Mutational analysis of a nanobody designed against UPF0102 protein A2278_06070

The target is the bacterial UPF0102 protein A2278_06070: MPDTRGVGGLGEKIASDFLKKSGYRVIEKNFRSRYGEIDIIALDGQDIVFVEVKLRNNLSFGSGREAVSPAKQLRIIKSAVDYIKKKSLEGRNVRFDVIEVCGRRDTVEHIKSAFGSSRLYTL

The starting nanobody, numbered sequentially along its chain, is: EVQLVESGGGLVQPGGSLRLSCAASGRTEDVLFMGWYRQAPGKGRELVAGISDSGDTTGYADSVKGRFTISRDNAKNTLYLQMNSLRPEDTAVYYCAFLLVTRPPGGKIAKNYWGQGTLVTVSS

Predicted starting complex, target first:
């Protein structure tokens, strides 16, 4: 396993603070379900936004972005369903976003609606 | 823009200490994060230590944990790195960076702004 200590937790803090300064309300961090983890859960107005935080260190090749794998997308979606049921939030619009924290380019980019299905928007 | 000036680098023997300073001026109101990075010859730039704008969250690279301490003085807009028990492998150019929210066409992003760097050499 790569070393997950060091500065890894700072990326999530950076992403959370970026969302707050962008007008989102962060309501939960590091939500765990039996299917996996969701890094950040936030409100964009009435929409519930499930956010995956990715650290990206490589600016070479013009596409240093790494997509969230289909298997991880499914785990995040299943975890979001559990969250919605646990909090009785059925019927709310939902969205799945990615925030990339790029250490070499020193940018934070928010990719809205990075994955997911419209059927989950109306649980 | 924001302007960052590092100071405090120099030559020091193994086991010695140095304190780096980074004075910030200009636009600082949208800071999310401040950090010290280093770049050894032939290597990529790596984050060594970081601190959130509120000061409530800090983090360190494993190679420096327990030896380096990041801190800041908000009244003076100055970021510090106390480096103790220095080793030859700590030899590098050290850069400070402030990560600021910006508003380019197409929405908000955050971007690091960098100082010029200060050289730290740890050698007998």
């Amino acid at each position: 396993m790569p070393d997950t200590r060091g500065v890894g937790g700072l990326g999530e803090k950076i992403a959370s603070d970026f969302l707050k300064k962008s007008g989102y309300r962060v309501i939960e961090k590091n939500f765990r379900s039996r299917y996996g983890e969701i890094d950040i859960i936030a409100l964009d107005g009435q929409d519930i936004v499930f956010v995956e935080v990715k650290l990206r260190n490589n600016l070479s090749f013009g596409s240093g972005r790494e997509a969230v794998s289909p298997a991880k997308q499914l785990r995040i979606i299943k975890s979001a369903v559990d969250y919605i049921k646990k909090k009785s939030l059925e019927g709310r619009n939902v969205r799945f976003d990615v925030i990339e924290v790029c250490g070499r380019r020193d940018t934070v980019e928010h990719i809205k609606s990075a994955f997911g299905s419209s059927r989950l928007y109306t649980l | 823009e924001v302007q960052l000036v590092e100071s405090g680098g120099g030559l020091v023997q193994p086991g010695g200490s140095l304190r780096l300073s980074c004075a910030a001026s200009g636009r600082t109101e949208d800071v999310l994060f401040m950090g010290w990075y280093r770049q050894a010859p032939g290597k990529g730039r790596e984050l060594v230590a970081g601190i959130s704008d509120s000061g409530d969250t800090t983090g360190y690279a494993d190679s420096v944990k327990g030896r380096f301490t990041i801190s800041r003085d908000n009244a003076k807009n100055t970021l510090y790195l106390q480096m103790n028990s220095l080793r030859p492998e700590d030899t590098a150019v050290y850069y400070c960076a402030f990560l600021l929210v910006t508003r380019p066409p197409g929405g908000k992003i955050a971007k690091n702004y960098w100082g010029q760097g200060t050289l730290v050499t740890v050698s007998s």

All structures and outcomes described here are computational predictions, not measurements.

1. The first trial applies Y113R to the starting design, replacing a CDR3 tyrosine that has no stable contact with the target. The modelled interface improves, and the variant becomes the baseline. Arg113 forms no stable contact either, but binder Asp56 and Thr58 gain backbone hydrogen bonds with target Asp3, and binder Thr57 meets target Arg5. Any effect of the arginine appears indirect.

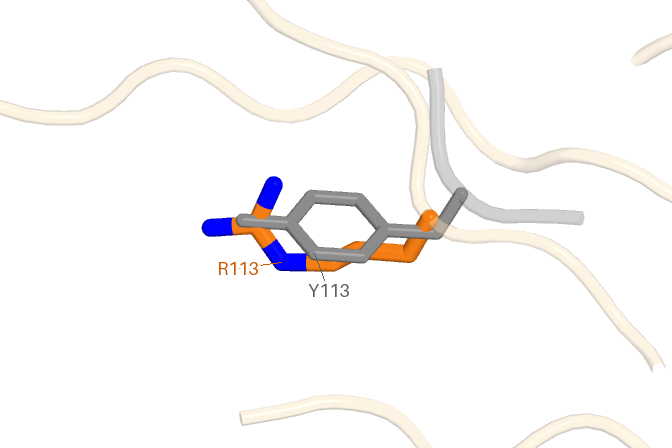
Y113R, with the old side chain gray and the new one orange; target residues, otherwise blue, are too distant to be drawn. Throughout, dashed lines are the polar contacts of just the one model drawn; some don't hold up in repeat predictions, and the text doesn't count them.

2. D56G+T57R alters CDR2, where Asp56 pairs with the backbone of target Asp3 and forms a salt bridge with target Lys13, while Thr57 rests against target Arg5 and Lys13. The pair is predicted to be severely damaging and is discarded. The variant cannot be placed reliably on the target. Removing an acid and adding a base beside two positive residues may be responsible, although the mutations cannot be judged separately.

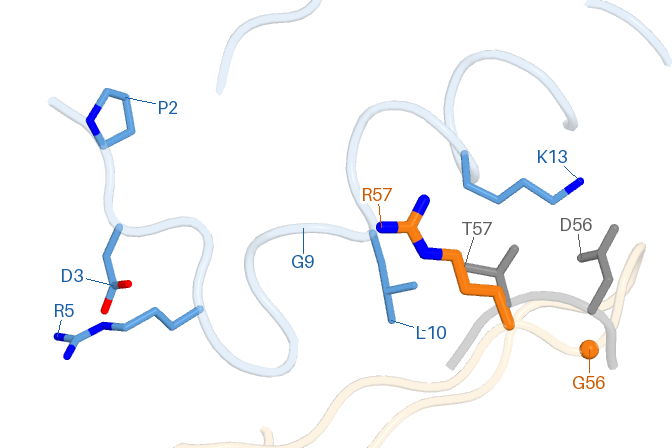
D56G+T57R beside target Asp3, Arg5, Leu10 and Lys13.

3. T57K changes only the threonine lying against target Arg5 and Lys13. It is predicted to weaken binding, so the baseline stands. The binder shifts: Lys57 contacts target Leu10 and Lys13, and binder Trp114 gains a hydrogen bond to target Asp106, but backbone bonds to target Asp3 and Lys21 disappear. Repulsion among positive side chains is a plausible cause.

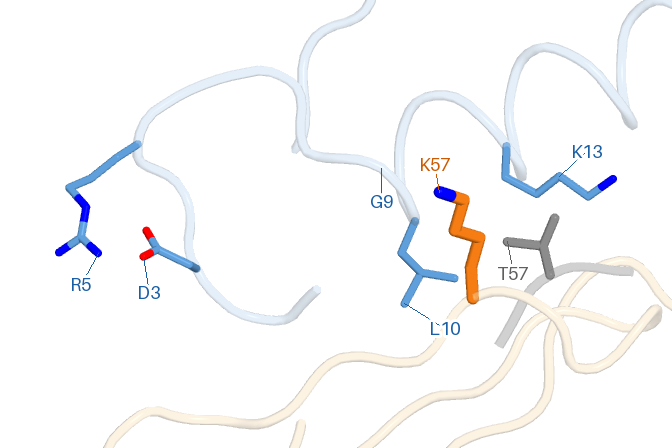
T57K with target Asp3, Arg5, Leu10 and Lys13.

4. G59S adds a side chain to a CDR2 glycine that grazes target Arg5, Gly6, Val7 and Leu10. The modelled interface deteriorates sharply, and glycine is retained. No dependable binding arrangement emerges, suggesting that the chains approach too closely here to accommodate even serine.

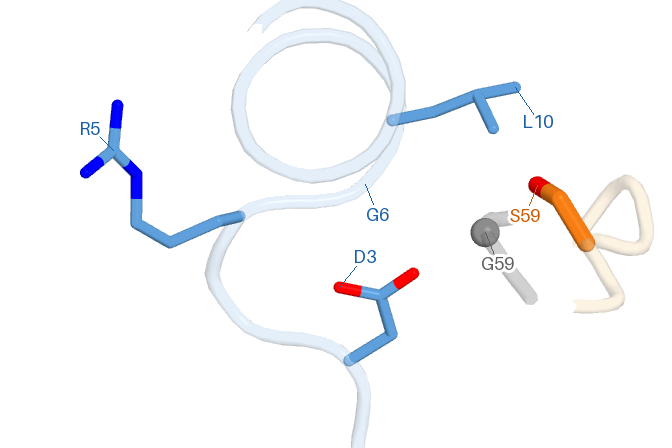
G59S near target Arg5, Gly6 and Leu10.

5. S52F replaces a CDR2 serine in marginal contact with target Lys13 and Asp17. The mutation is predicted to be beneficial and joins the baseline. Phe52 lies across Leu10, Lys13 and Ile14 of the target helix, although binder Phe33 loses its contact with that isoleucine. The ring probably buries nonpolar surface that serine leaves uncovered.

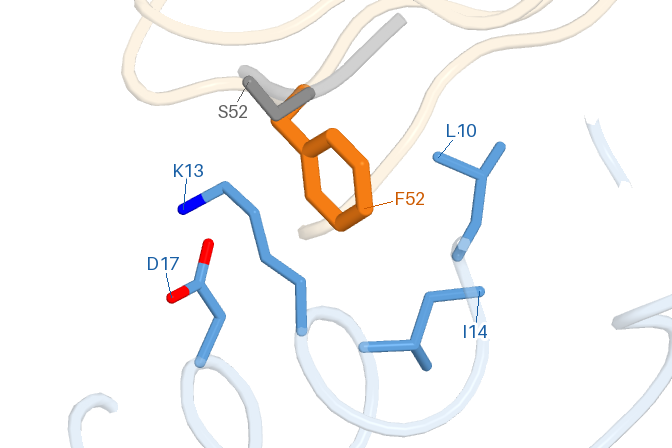
S52F with target Leu10, Lys13, Ile14 and Asp17.

6. T57K is tested on the Phe52 baseline, where Thr57 hydrogen-bonds to target Asp3 and also touches target Arg5 and Lys13. It is again predicted to be deleterious and is dropped. Lys57 contacts target Leu10 and Lys13, while binder Thr58 loses hydrogen bonds to target Asp3, Thr4 and Arg5. In both backgrounds, the long cation seems to unsettle pairing with the target's N-terminal strand.

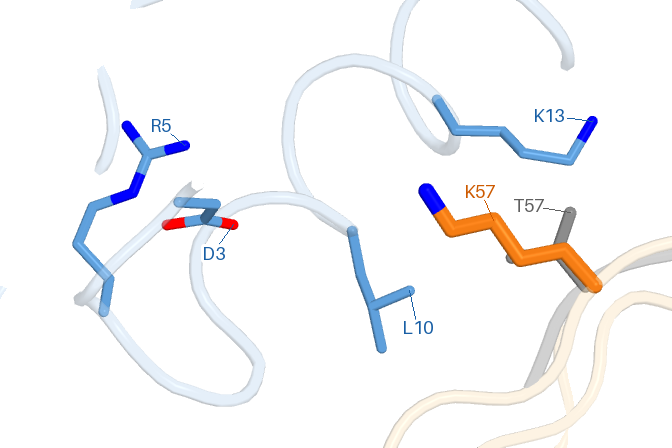
T57K beside target Asp3, Arg5, Leu10 and Lys13.

7. D30N+A110S spans two loops. Asp30 in CDR1 only brushes target Lys21, whereas Ala110 in CDR3 sits against target Phe18 and Val108 and pairs with the latter's backbone. Predicted binding weakens, and neither mutation is kept. Neither new residue holds a stable contact, and binder Lys108 loses its hydrogen bond to target Ser22. A hydroxyl may suit the nonpolar site at position 110 poorly, but its effect is not isolated.

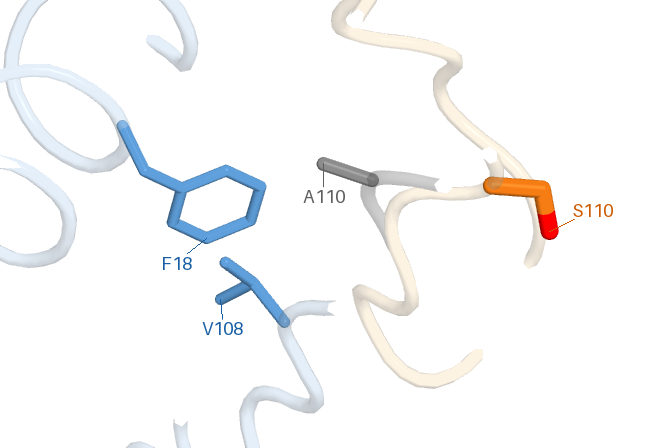
A110S with target Phe18 and Val108.

8. In F52I+N112K, the outgoing phenylalanine covers target Leu10, Lys13 and Ile14, and the CDR3 asparagine hydrogen-bonds to the backbones of target Arg105 and Asp106. The combination is predicted to be strongly deleterious, leaving the baseline unchanged. Ile52 keeps the same partners, and Lys112 trades the Arg105 bond for a salt bridge with Asp106. Among other rearrangements, binder Asp53 loses its salt bridge with target Lys21. These mixed changes do not readily explain so large a decline.

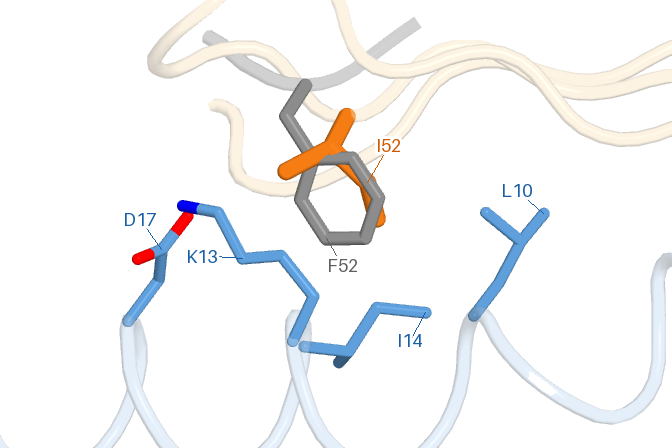
F52I with target Leu10, Lys13, Ile14 and Asp17.

9. T57D substitutes an acid for the threonine that hydrogen-bonds to target Asp3 and adjoins target Arg5 and Lys13. The change is predicted to be neutral and is not adopted. Asp57 forms a salt bridge with Arg5 but lies near the negative Asp3, so attraction and repulsion may cancel. CDR3 also loses hydrogen bonds to target Ser22 and Arg105.

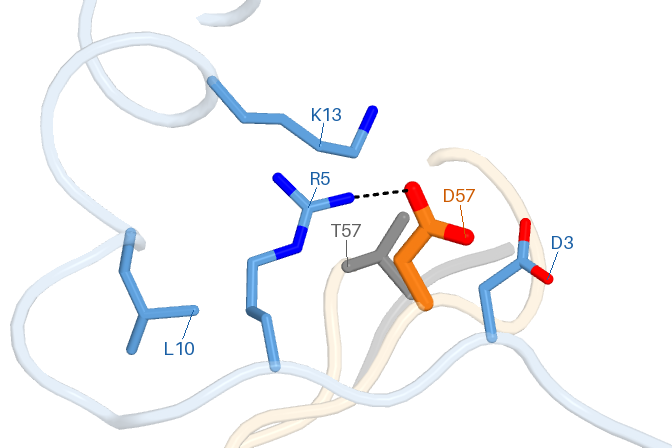
T57D among target Asp3, Arg5, Leu10 and Lys13.

10. L99Y enlarges a CDR3 leucine that lightly touches target Ile14 and the stretch from Arg105 to Val108. It is predicted to weaken binding greatly, so leucine stays. Tyr99 contacts target Val108 and hydrogen-bonds to the backbone of target Cys102, while bonds from binder Lys108 to target Ser22 and from binder Asn112 to target Arg105 are lost. Despite its new contacts, the ring may crowd CDR3.

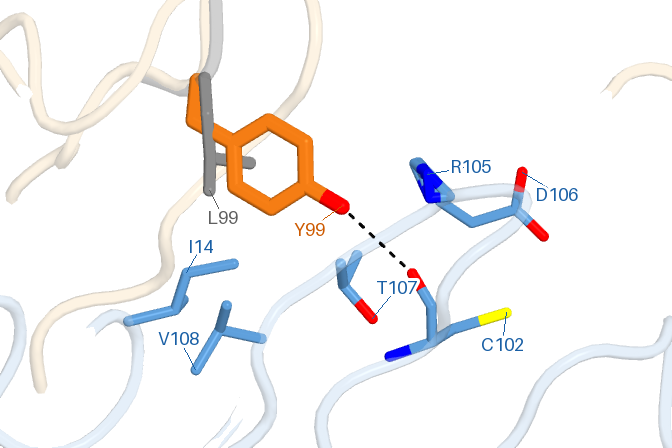
L99Y with target Ile14, Cys102, Arg105 and Val108.

11. K108N shortens a CDR3 lysine that leans on target Phe18 and Ser22 and hydrogen-bonds to the serine's backbone. Predicted to be advantageous, it is carried forward. Asn108 retains the Phe18 contact and hydrogen-bonds to Ser22, and binder Arg103 gains a bond to the backbone of target Lys21. A compact polar residue may let the loop settle at the helix end.

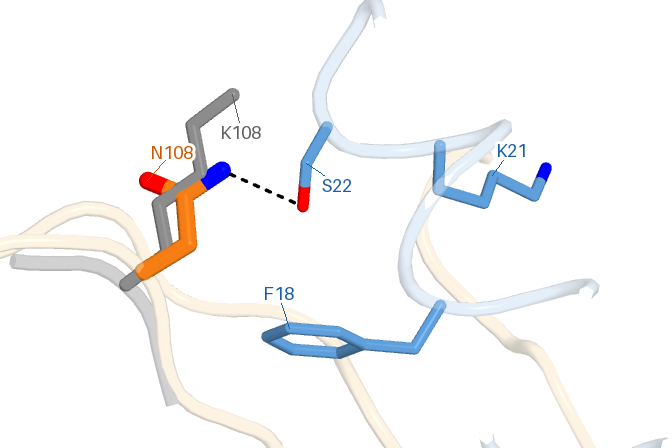
K108N beside target Phe18, Lys21 and Ser22.

12. L32I+I109Y replaces a CDR1 leucine resting on target Asp17, Phe18 and Lys21, together with a CDR3 isoleucine that skims target Phe18 and Val108. The modelled interface improves, and both mutations enter the baseline. Each new residue has the same partners as its predecessor, so the contacts reveal neither the reason nor which mutation matters.

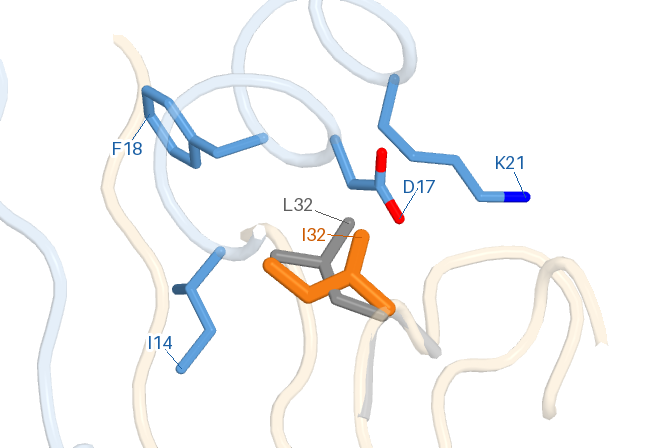
L32I with target Ile14, Asp17, Phe18 and Lys21.

13. A110Y places an aromatic ring where the binder's alanine meets target Phe18 and pairs with the backbone of target Val108. The mutation is predicted to be highly damaging and is rejected. Modelling yields no reliable complex, probably because tyrosine cannot fit a space suited to a methyl group.

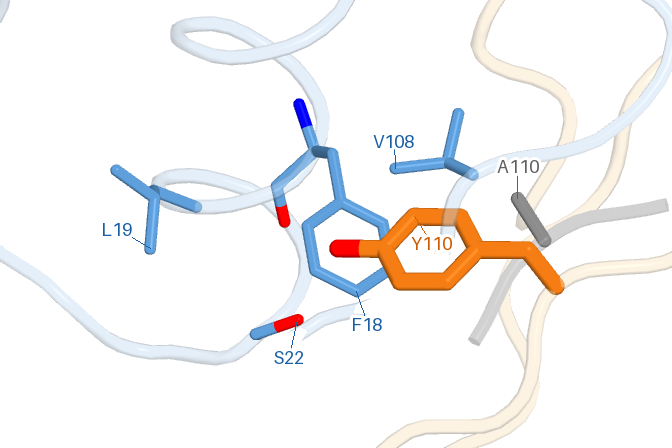
A110Y superimposed on the earlier design's pose, with target Phe18, Leu19, Ser22 and Val108.

14. D56W replaces a CDR2 aspartate that now has only slight contact with target Pro2 and Asp3. It is predicted to be tolerated without clear gain, and the baseline is kept. Trp56 contacts target Met1 and Pro2 and pairs with the backbone of Asp3. Such contacts may add little because chain ends are often mobile.

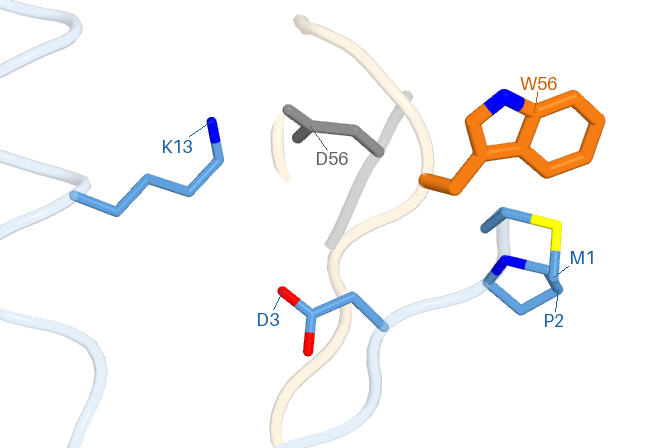
D56W near target Met1, Pro2, Asp3 and Lys13.

15. N108D introduces a charge where the binder's asparagine touches target Phe18 and hydrogen-bonds to target Ser22. Predicted binding is essentially unchanged, and Asn108 remains. Aspartate preserves both interactions, suggesting that size and hydrogen bonding matter more here than neutrality.

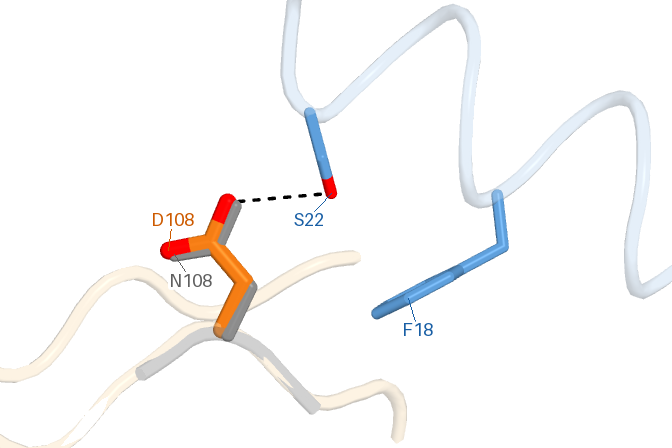
N108D with target Phe18 and Ser22.

16. N108W exchanges the same asparagine, with its contacts to target Phe18 and Ser22, for tryptophan. The modelled interface deteriorates markedly, and the variant is set aside. Trp108 touches both residues but lacks the hydrogen bond, and binder Arg103 loses its bond to target Lys21. The bulky ring probably disrupts the polar fit at the helix end.

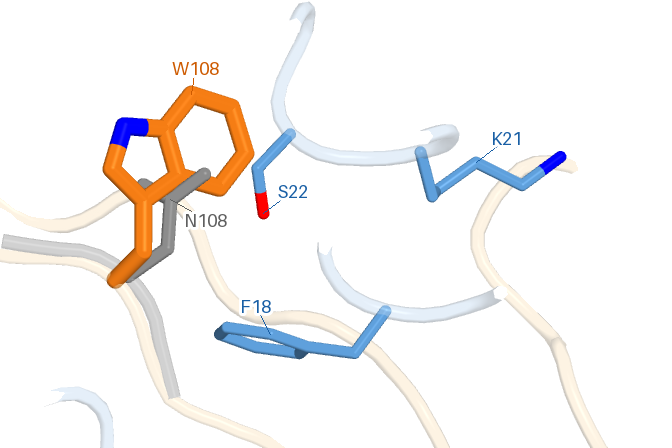
N108W beside target Phe18, Lys21 and Ser22.

17. R103F substitutes the CDR3 arginine that hydrogen-bonds to the backbone of target Lys21. It is predicted to be deleterious and is not retained. Phe103 rests against Lys21, but its ring cannot donate that bond, which may explain the decline. Farther away, binder Thr58 loses hydrogen bonds to target Asp3 and Thr4.

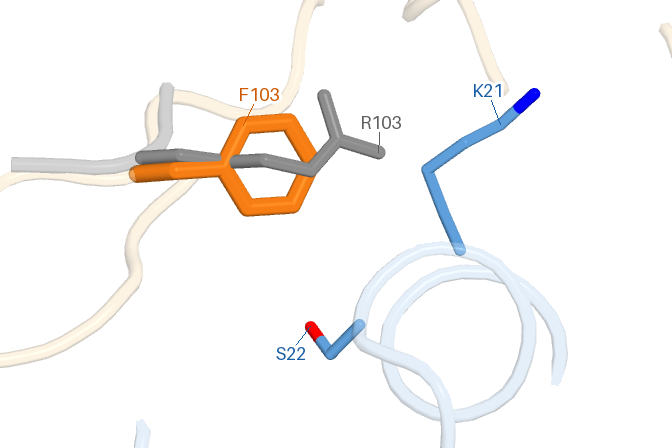
R103F with target Lys21 and Ser22.

18. N112F changes the CDR3 asparagine that contacts target Asp106 and pairs with its backbone. Binding is predicted to weaken greatly, so the baseline holds. Phe112 keeps both interactions, and binder Leu99 gains contact with target Val108, leaving the result unexplained by contacts alone. Placing a large nonpolar ring beside a carboxylate may carry a cost.

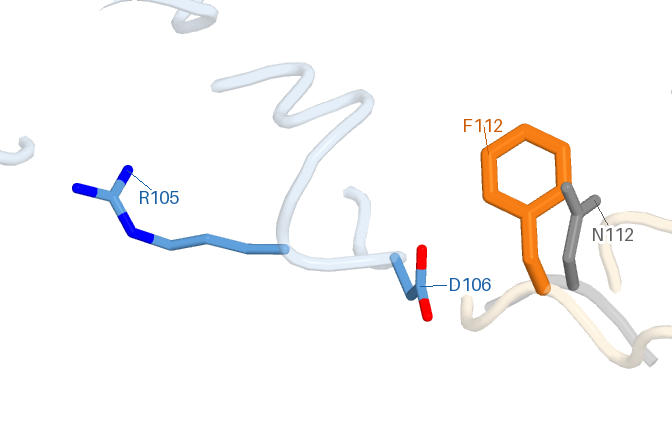
N112F with target Arg105 and Asp106.

The best design emerges from trial 12 and carries L32I+S52F+K108N+I109Y+Y113R. Its interface is modelled with confidence and is predicted to be far better than that of the starting nanobody. Its sequence is: EVQLVESGGGLVQPGGSLRLSCAASGRTEDVIFMGWYRQAPGKGRELVAGIFDSGDTTGYADSVKGRFTISRDNAKNTLYLQMNSLRPEDTAVYYCAFLLVTRPPGGNYAKNRWGQGTLVTVSS

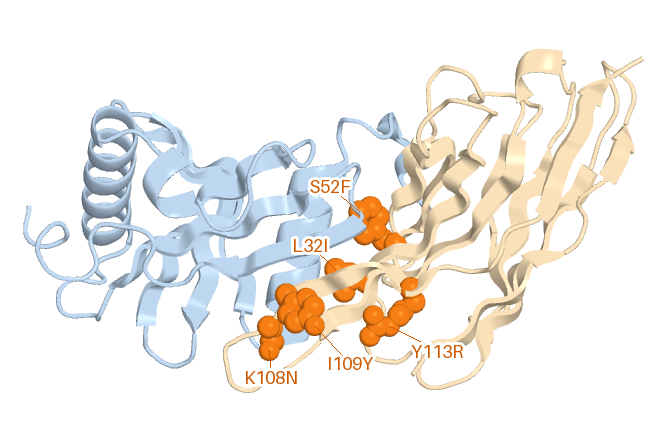
The final complex, with the target pale blue, the binder pale orange and side chains that differ from the start as orange spheres.

The predictions favor a binder that covers the target helix from Leu10 to Lys21 with nonpolar side chains, supplied here by Ile32, Phe33, Phe52 and Val101. An aromatic ring is preferred to serine at binder position 52. At the helix end, they favor hydrogen bonds: asparagine or aspartate at binder position 108 for target Ser22, and arginine at 103 for the backbone of target Lys21.

Backbone pairing secures the modelled complex on either side. Binder Thr58 and Tyr60 pair with the target's N-terminal segment, an arrangement best served by glycine at 59 and threonine or aspartate at 57, while position 56 accepts even tryptophan. Binder Ala110 and Asn112 pair with target Val108 and Asp106, and every variant that replaces either fares worse. Binder Arg113 and the Ile32 and Tyr109 pair are also favored, for reasons the contacts leave open.

The predictions argue against positive charge at binder position 57, even a small side chain at 59, and aromatic rings at 99, 103, 108, 110 and 112. They generally favor preserving the existing hydrogen bonds over adding contacts at their expense.